Client: The target is a putative cupredoxin from Rosa chinensis, possibly one domain of it: MLSATEARKYRVGGDLGWTIPPSGAATYASWASKYTFKVDKDLLGFDFKAGKNDVIVVTKENFDICNTTKPLYQYKGPVFPRAAISGTYYLTFSFAGHCAKGQKVAIYFAP

The starting nanobody is: DVQLQASGGGSVQAGGSLRLSCVASQNVWDFLGVGWYRQVPGSQRERVALIAFDKTDYAGSVEGRFTISRDNAKNSIYLQMNNLKPEDSAVYYCRAYDGGDYWGQGTQVTVSS

A model of the two together, with the target as the first chain:
Amino acid sequence: MLSATEARKYRVGGDLGWTIPPSGAATYASWASKYTFKVDKDLLGFDFKAGKNDVIVVTKENFDICNTTKPLYQYKGPVFPRAAISGTYYLTFSFAGHCAKGQKVAIYFAP
Amino acid sequence: DVQLQASGGGSVQAGGSLRLSCVASQNVWDFLGVGWYRQVPGSQRERVALIAFDKTDYAGSVEGRFTISRDNAKNSIYLQMNNLKPEDSAVYYCRAYDGGDYWGQGTQVTVSS
């Protein structure tokens, strides 16, 4: 779908995908550290089946304590978000217990 | 698809104020970024002010003078422009982003010295 022109699509978690990571809570942070993501160019790919998973955007505070009850936004189907504003975005799964078990990722998008 | 209608441009003298409005055909809170860009003839569009979730961003040249805001009930975003300068003269475009780019038609702002 995306042409080869500049936009790169990064599958969050690589081959693991979006799940409770068997290798522990640092999994997604380690994955994210491999790349530099740019605003208006790079896409994140969250590959999940609608109804069995989601992605929610949360504040840093709620990310740190895994409070998933007040998301800033919720993606209910497979999604390829890009950022328009530079900064760190905090993403997790809304189902109870998943954030605390490591299904969360902080992604910095550079200008 | 989202359709955006920008309005509120006009001519003012330096030091004056204008308020731009952009009405979206649907709720824009679901978007990864909404806001304002501007373009002078012969140049690329440049970012002026954006909102995404709990983040706002202003170009350095307008910080402290321009304020972006939103009204979810009216599907609208606004740009309050104070202490306008001749270099703020441009066509102002609203933008919404939801996997694709949606642009308003633009509204002309002209600031005379």

Consultant: Every structure and binding effect here comes from prediction, with nothing measured in a laboratory.

Client: Numbering sequentially along each chain, take K55R in the binder's CDR2. Lys55 lies against the target's Ile85, Gly87 and Tyr89 and hydrogen-bonds to the Thr88 backbone. Does the mutation compromise predicted binding?

Consultant: Yes, it compromises it, so the starting design remains the incumbent. Arginine keeps the hydrogen bond but loses the packing. Its broad, flat tip probably fits less well than lysine's slender chain.

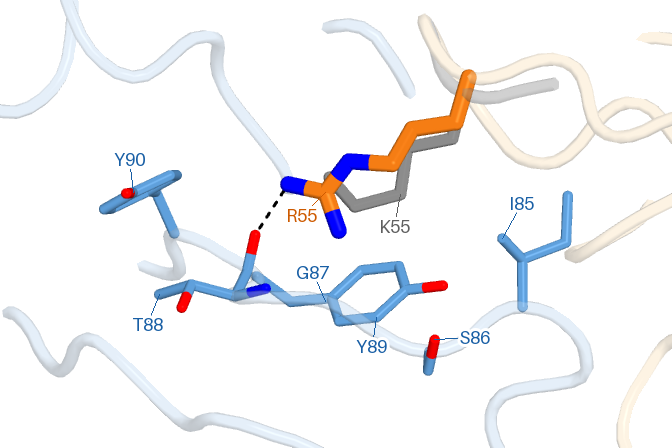
K55R near target Ile85, Thr88 and Tyr89, with the old side chain gray, the new one orange and target residues blue. In every panel, a dashed line is a polar contact in that particular model; only those that persist from model to model count as bonds in the text.

Client: In CDR3, Tyr97 rests against the target's Arg82 and hydrogen-bonds to it, while Gly99 grazes it. Is Y97E/G99Y predicted to be deleterious?

Consultant: No, it is about neutral, and the incumbent stays. Glu97 forms a salt bridge with Arg82, Tyr99 brushes the target's Tyr73, and the binder's Phe31 gains packing. The new interactions may simply offset the lost ones.

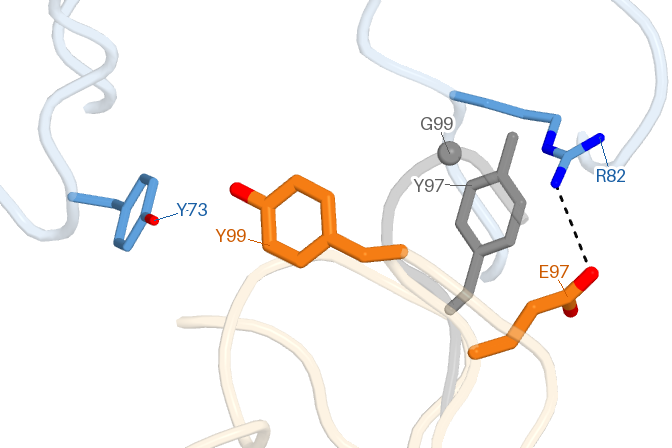
Y97E/G99Y with target Tyr73 and Arg82.

Client: L32N/Y97F changes that tyrosine along with CDR1's Leu32, which sits against the target's Tyr75, Pro81 and Arg82. Does it impair modelled binding?

Consultant: No, it improves it and becomes the incumbent. Asn32 only skims the target's Tyr75 and the stretch from Pro81 to Ala84, and Phe97 merely grazes Arg82. These lighter contacts don't explain the gain, and neither mutation can be credited alone.

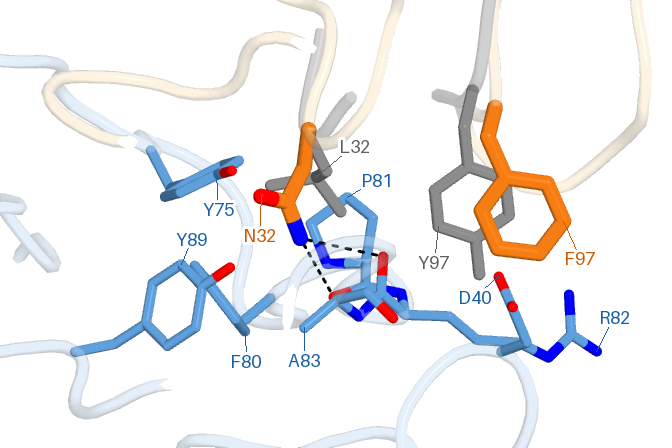
L32N/Y97F near target Tyr75, Pro81 and Arg82.

Client: In CDR2, Ala52 contacts the target's Ile85 and Thr56 just reaches it. Is A52E/T56I worth pursuing?

Consultant: Yes, it is predicted to bind better, and both mutations carry forward. Glu52 lies along the target's Ala83, Ala84, Ile85 and Tyr89, hydrogen-bonding to the Ala84 and Ile85 backbone and to Tyr89. The binder's framework Arg47 also gains a bond to the Ala84 backbone, while Ile56 stays peripheral. A carboxylate suits a loop's exposed backbone NH groups, making Glu52 the likelier contributor, though it isn't tested alone.

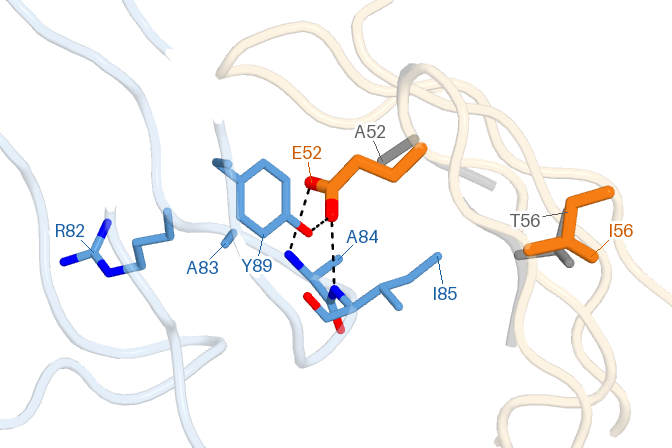
A52E/T56I beside target Ala83, Ala84, Ile85 and Tyr89.

Client: In this incumbent, Asn32 leans on the target's Tyr73 and hydrogen-bonds to Tyr75. Is N32I an upgrade for predicted binding?

Consultant: Yes, it's an upgrade, and the new incumbent. Ile32 gives up the hydrogen bond and nestles against both tyrosines, although the binder's Phe97 loses contact with target Ala84. A branched hydrocarbon probably suits these aromatic rings better than an amide, which must shed water to bind.

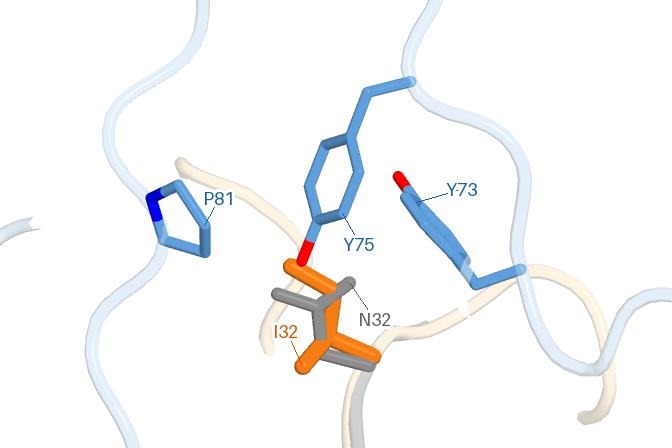
N32I with target Tyr73, Tyr75 and Pro81.

Client: E52D/D54Y shortens Glu52, with its bonds to the target's Ala84, Ile85 and Tyr89, and replaces Asp54, which touches target Leu72. Does it compromise predicted binding relative to the incumbent?

Consultant: Yes, severely, so it is dropped. No reliable binding arrangement emerges, leaving no new contacts to read. A shorter reach at 52, a bulky ring replacing the acid at 54, or both could be responsible.

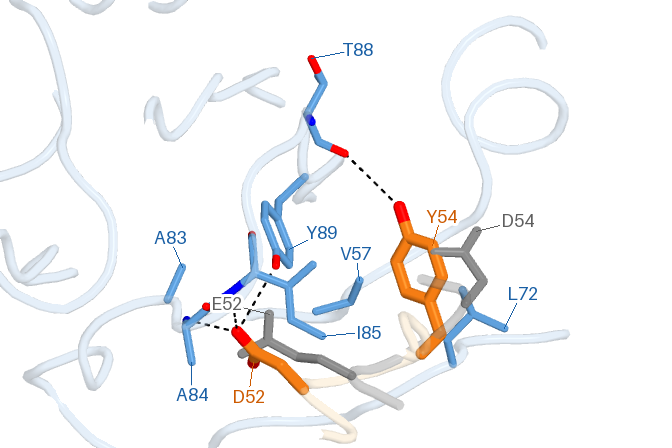
E52D/D54Y with target Leu72, Ala84, Ile85 and Tyr89.

Client: Ile32 meets the target's Tyr73 and Tyr75, and the binder's Phe53 sits among target Val57, Leu72, Tyr73 and Tyr89. Is I32T/F53D deleterious in the predictions?

Consultant: Yes, highly deleterious, and the binder can't be placed with confidence. Both mutations put smaller, polar groups against a hydrophobic surface. Burying a charge where the phenyl ring sits is plausibly the greater cost, but the pair can't be separated.

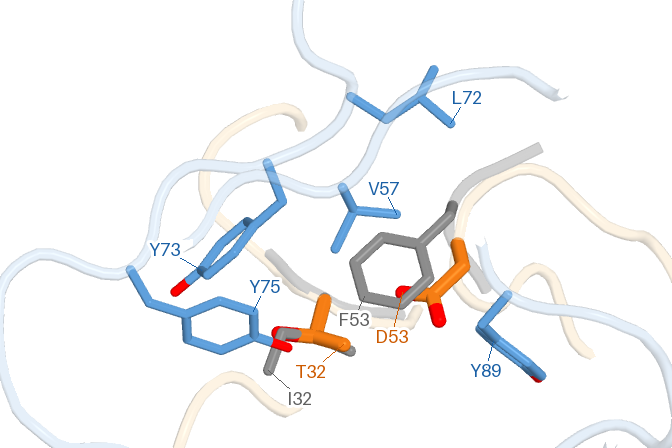
I32T/F53D laid onto the earlier design's pose, with target Val57, Leu72, Tyr73, Tyr75 and Tyr89.

Client: Lys55 still contacts the target's Ile85, Gly87, Tyr89 and the Thr88 backbone. Does K55R impair predicted binding in the present incumbent?

Consultant: Yes, binding is heavily impaired. Arg55 holds on to Ile85, Tyr89 and the backbone bond, but loses Gly87. That is a small visible change for such a large drop, though it again suggests that shape matters here beyond positive charge.

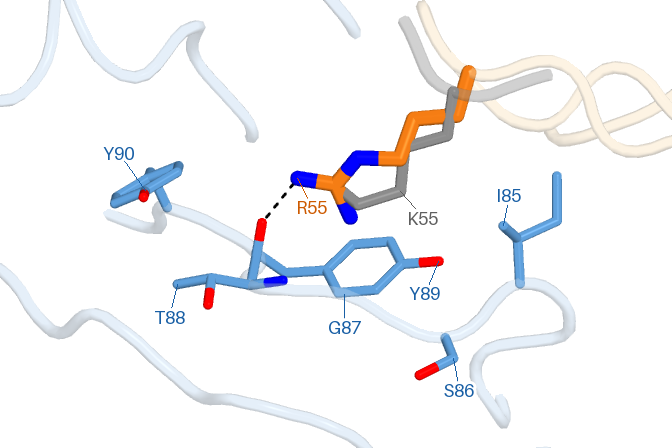
K55R along target Ile85, Gly87, Thr88 and Tyr89.

Client: E52D/D54N makes conservative changes to Glu52, on the target's Ala83 to Ile85 loop and Tyr89, and to Asp54, beside target Leu72. Is this mutant worth pursuing?

Consultant: No, it is expected to bind far worse. Asp52 retains the hydrogen bonds but no longer packs against Ala83 and Ala84, and Asn54 still touches Leu72. A new salt bridge from the binder's Asp101 to target Arg82 doesn't rescue it. Lost length at 52 or lost charge at 54 may be the cause.

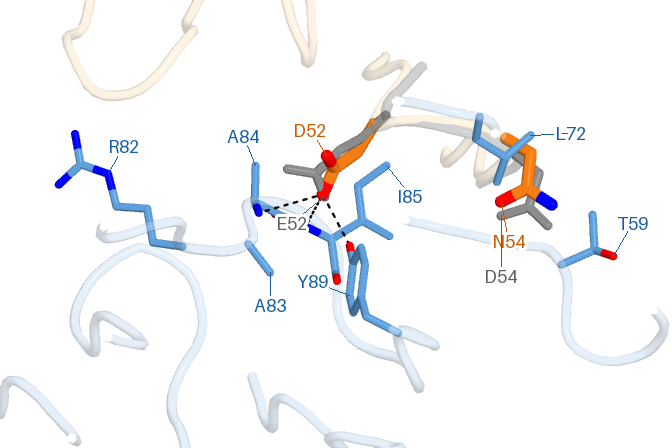
E52D/D54N with target Leu72, Ala83, Ala84, Ile85 and Tyr89.

Client: Asp54's packing partner is the target's hydrophobic Leu72. Is D54I alone an upgrade over the incumbent?

Consultant: No, it's a large predicted downgrade. Ile54 still meets Leu72, so the contacts don't explain it. Aspartate often stabilizes tight turns, where a beta-branched residue fits poorly, so it may be holding CDR2 in shape. That also means position 54 could account for the losses in both E52D mutants.

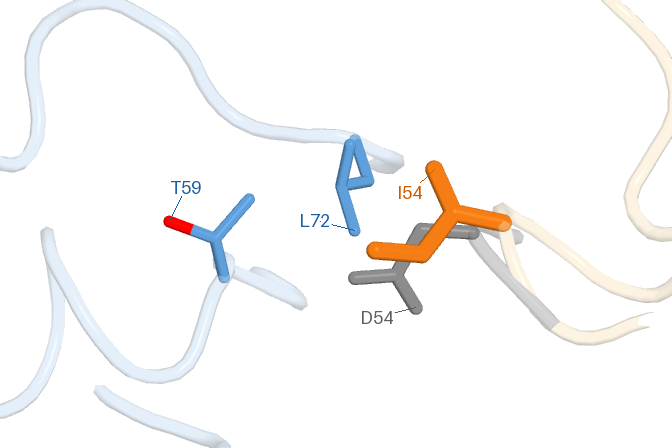
D54I beside target Thr59 and Leu72.

Client: Glu52 hydrogen-bonds to the target's Ala84, Ile85 and Tyr89, and Lys55 to its Thr88. Does E52V/K55Q compromise modelled binding?

Consultant: Yes, it compromises it badly. The binder adopts a different pose, with Val52 against the target's Tyr73 and Gln55 against Tyr75. Removing both sets of backbone bonds probably frees CDR2 from its position, though each mutation's share is unknown.

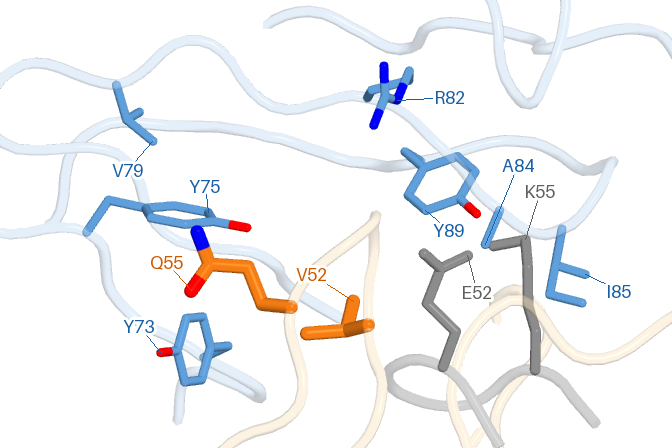
E52V/K55Q with target Tyr73, Tyr75, Ile85 and Tyr89.

Client: In CDR1, Asp30 and Phe31 now only brush the target's Tyr73. Is D30N/F31P deleterious to predicted binding?

Consultant: No, it is roughly neutral, so the incumbent stands. Asn30 grazes the target's Leu72 and Tyr73, and Pro31 grazes Tyr73. The binder's Asp98 gains a hydrogen bond to Tyr73 and its Leu50 reaches target Ala84, without net benefit. This edge of the interface seems able to absorb some changes.

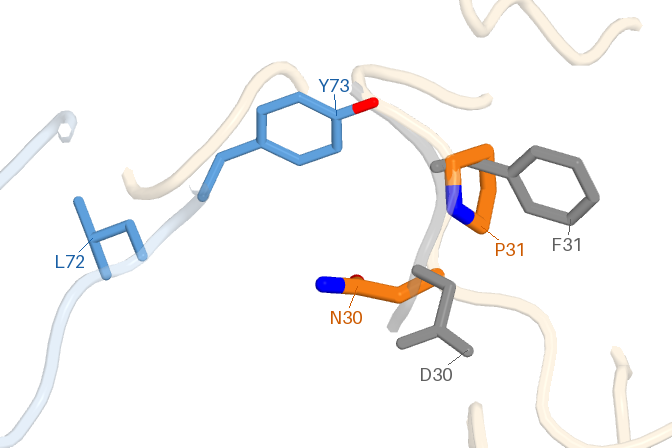
D30N/F31P near target Leu72 and Tyr73.

Client: F31I/F53Y alters Phe31, at the fringe of the target's Tyr73, and Phe53, in the patch of target Val57, Leu72, Tyr73 and Tyr89. Does it impair computed binding?

Consultant: Yes, binding is impaired. Tyr53 keeps those neighbors and adds a hydrogen bond to the target's Tyr75, and the binder's Arg47 gains a salt bridge with target Asp40. Ile31 makes no lasting contact. The hydroxyl may be costly to bury, or Ile31 may disturb CDR1; either way, extra polar bonds don't guarantee a gain.

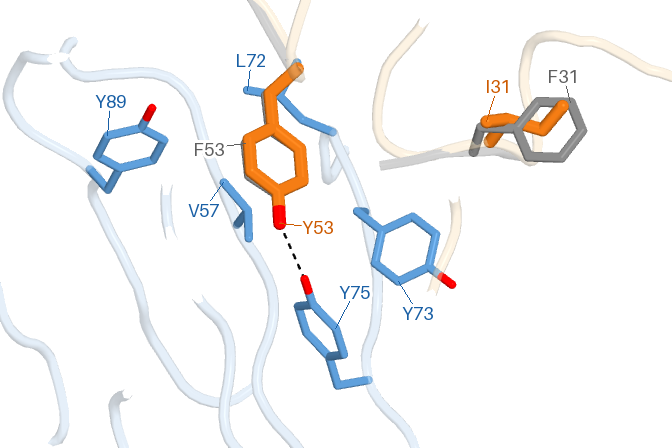
F31I/F53Y with target Val57, Leu72, Tyr73, Tyr75 and Tyr89.

Client: The binder's Ile51 has only glancing contact with the target's Ile85. Is I51L worth pursuing?

Consultant: No, it is predicted to bind worse. Leu51 is just as marginal, and the binder even gains contacts, from the Asp30 backbone to target Tyr73 and from Leu50 to target Ala84. The interface offers no explanation. Position 51 usually faces into a nanobody's core, so altered branching might shift CDR2.

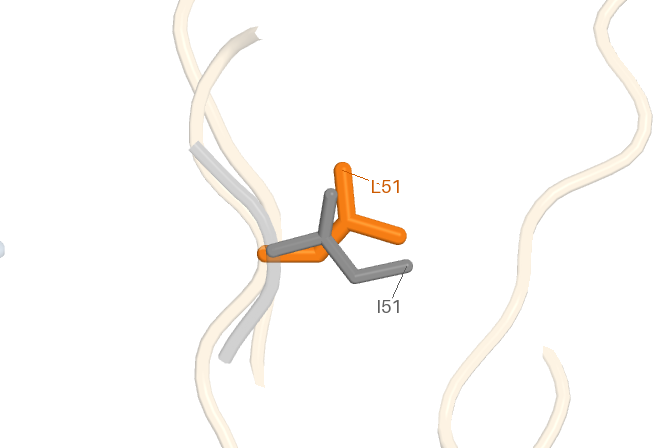
I51L, with no target residue close enough to be drawn.

Client: I32Q/K55R replaces Ile32, on the target's Tyr73 and Tyr75, and Lys55, along its Ile85 to Tyr89 stretch. Is it an upgrade?

Consultant: No, it's a predicted downgrade. Gln32 touches Tyr73 and hydrogen-bonds to Tyr75 and the target's Arg82 backbone, while Arg55 again loses Gly87. K55R alone does more harm in this incumbent, so arginine could explain the loss, and glutamine can't be blamed on this evidence.

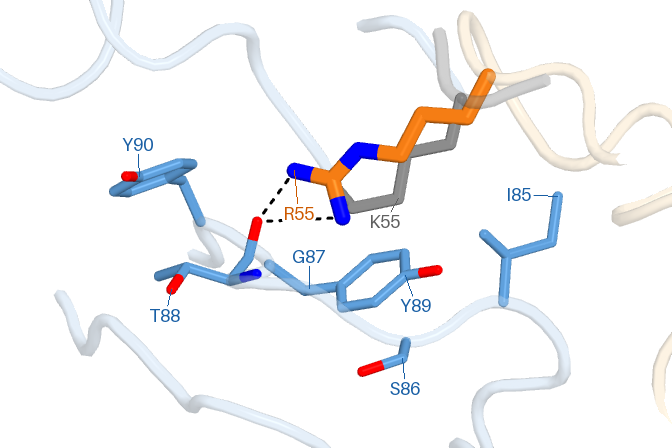
The K55R mutation of this pair, with target Ile85, Gly87, Thr88 and Tyr89.

Client: Phe31 skims the target's Tyr73, and Ile56 skims its Ile85. Does F31L/I56L compromise predicted binding relative to the incumbent?

Consultant: Yes, it compromises it. Both leucines keep the same faint contacts, which leaves the loss unexplained. An effect on the shape of the binder's loops is possible, but can't be assigned to either position.

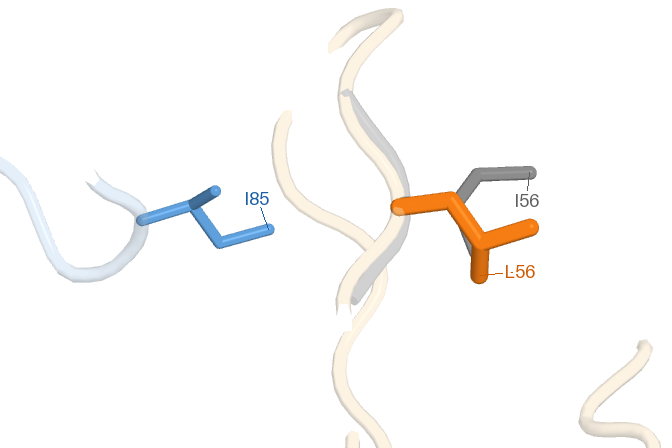
The I56L mutation of this pair, beside target Ile85.

Client: F31Q/L50I pairs another change to Phe31, near the target's Tyr73, with one to CDR2's Leu50, which rests on target Ile85. Is it predicted to be deleterious?

Consultant: Yes, strongly. Ile50 still meets Ile85, and Gln31 settles against Tyr73, while the binder's Ile32 loses its contact with that ring. Glutamine may displace a more useful partner, or isoleucine's branching may disturb the base of CDR2.

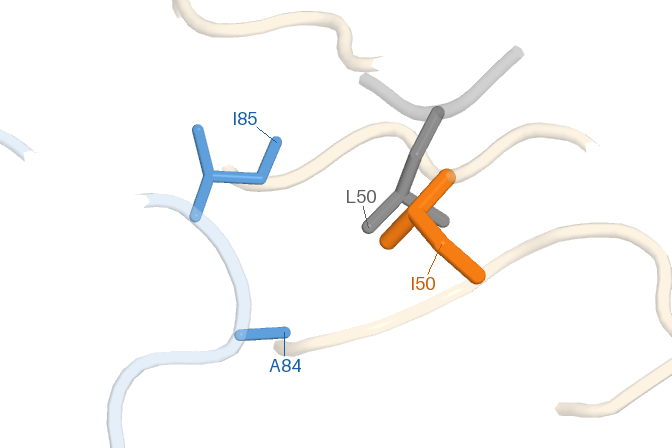
The L50I mutation of this pair, with target Ala84 and Ile85.

Client: Asp54 touches the target's Leu72, and Lys55 spans its Ile85, Gly87 and Tyr89 while bonding to the Thr88 backbone. Does D54E/K55E impair modelled binding?

Consultant: Yes, drastically, and no dependable pose is found. Glutamate can't donate lysine's hydrogen bond to a backbone carbonyl, and the mutant crowds negative charge near the binder's Glu52 and Asp57. Lengthening residue 54 may contribute too.

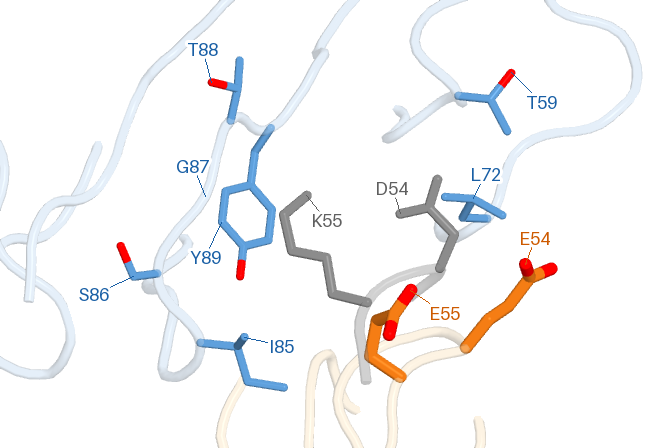
D54E/K55E with target Leu72, Ile85, Gly87, Thr88 and Tyr89.

Client: Which design comes out best overall?

Consultant: The incumbent established by N32I, carrying L32I/A52E/T56I/Y97F relative to the start. It is predicted to bind far better than the starting nanobody, with a confidently modelled interface. Its sequence is: DVQLQASGGGSVQAGGSLRLSCVASQNVWDFIGVGWYRQVPGSQRERVALIEFDKIDYAGSVEGRFTISRDNAKNSIYLQMNNLKPEDSAVYYCRAFDGGDYWGQGTQVTVSS

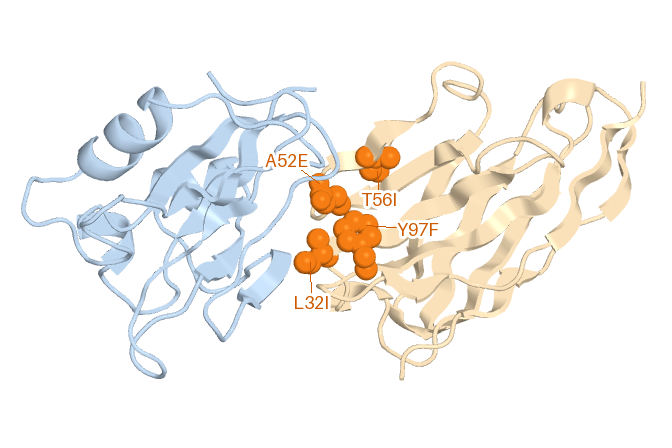
The final complex, with the target pale blue, the binder pale orange and side chains that differ from the start as orange spheres.

Client: What does this target want from a binder?

Consultant: The predictions favor hydrophobic cover for its strands and hydrogen bonds to its loop backbone, mostly supplied by CDR2. On the strands, that means the binder's Phe53 among target Val57, Leu72, Tyr73 and Tyr89, and a branched nonpolar side chain, Ile32, against target Tyr73 and Tyr75.

Along the loop, they favor a long acid, Glu52, bonding to the target's Ala84 and Ile85 backbone and to Tyr89, with slender, positive Lys55 reaching the Thr88 backbone. The binder's Arg47 adds a bond to Ala84, and its Leu50 and Asp57 rest against Ile85. Asp54 and Ile51 are best kept, possibly because they support CDR2's shape.

The clearest things to avoid are arginine at 55, isoleucine at 54 and leucine at 51, each unfavorable alone. Changing Glu52 or Phe53, or reversing the charge at 55, also looks risky, though that evidence comes from paired mutations. Neither a conservative substitution nor an extra salt bridge assures better predicted binding here.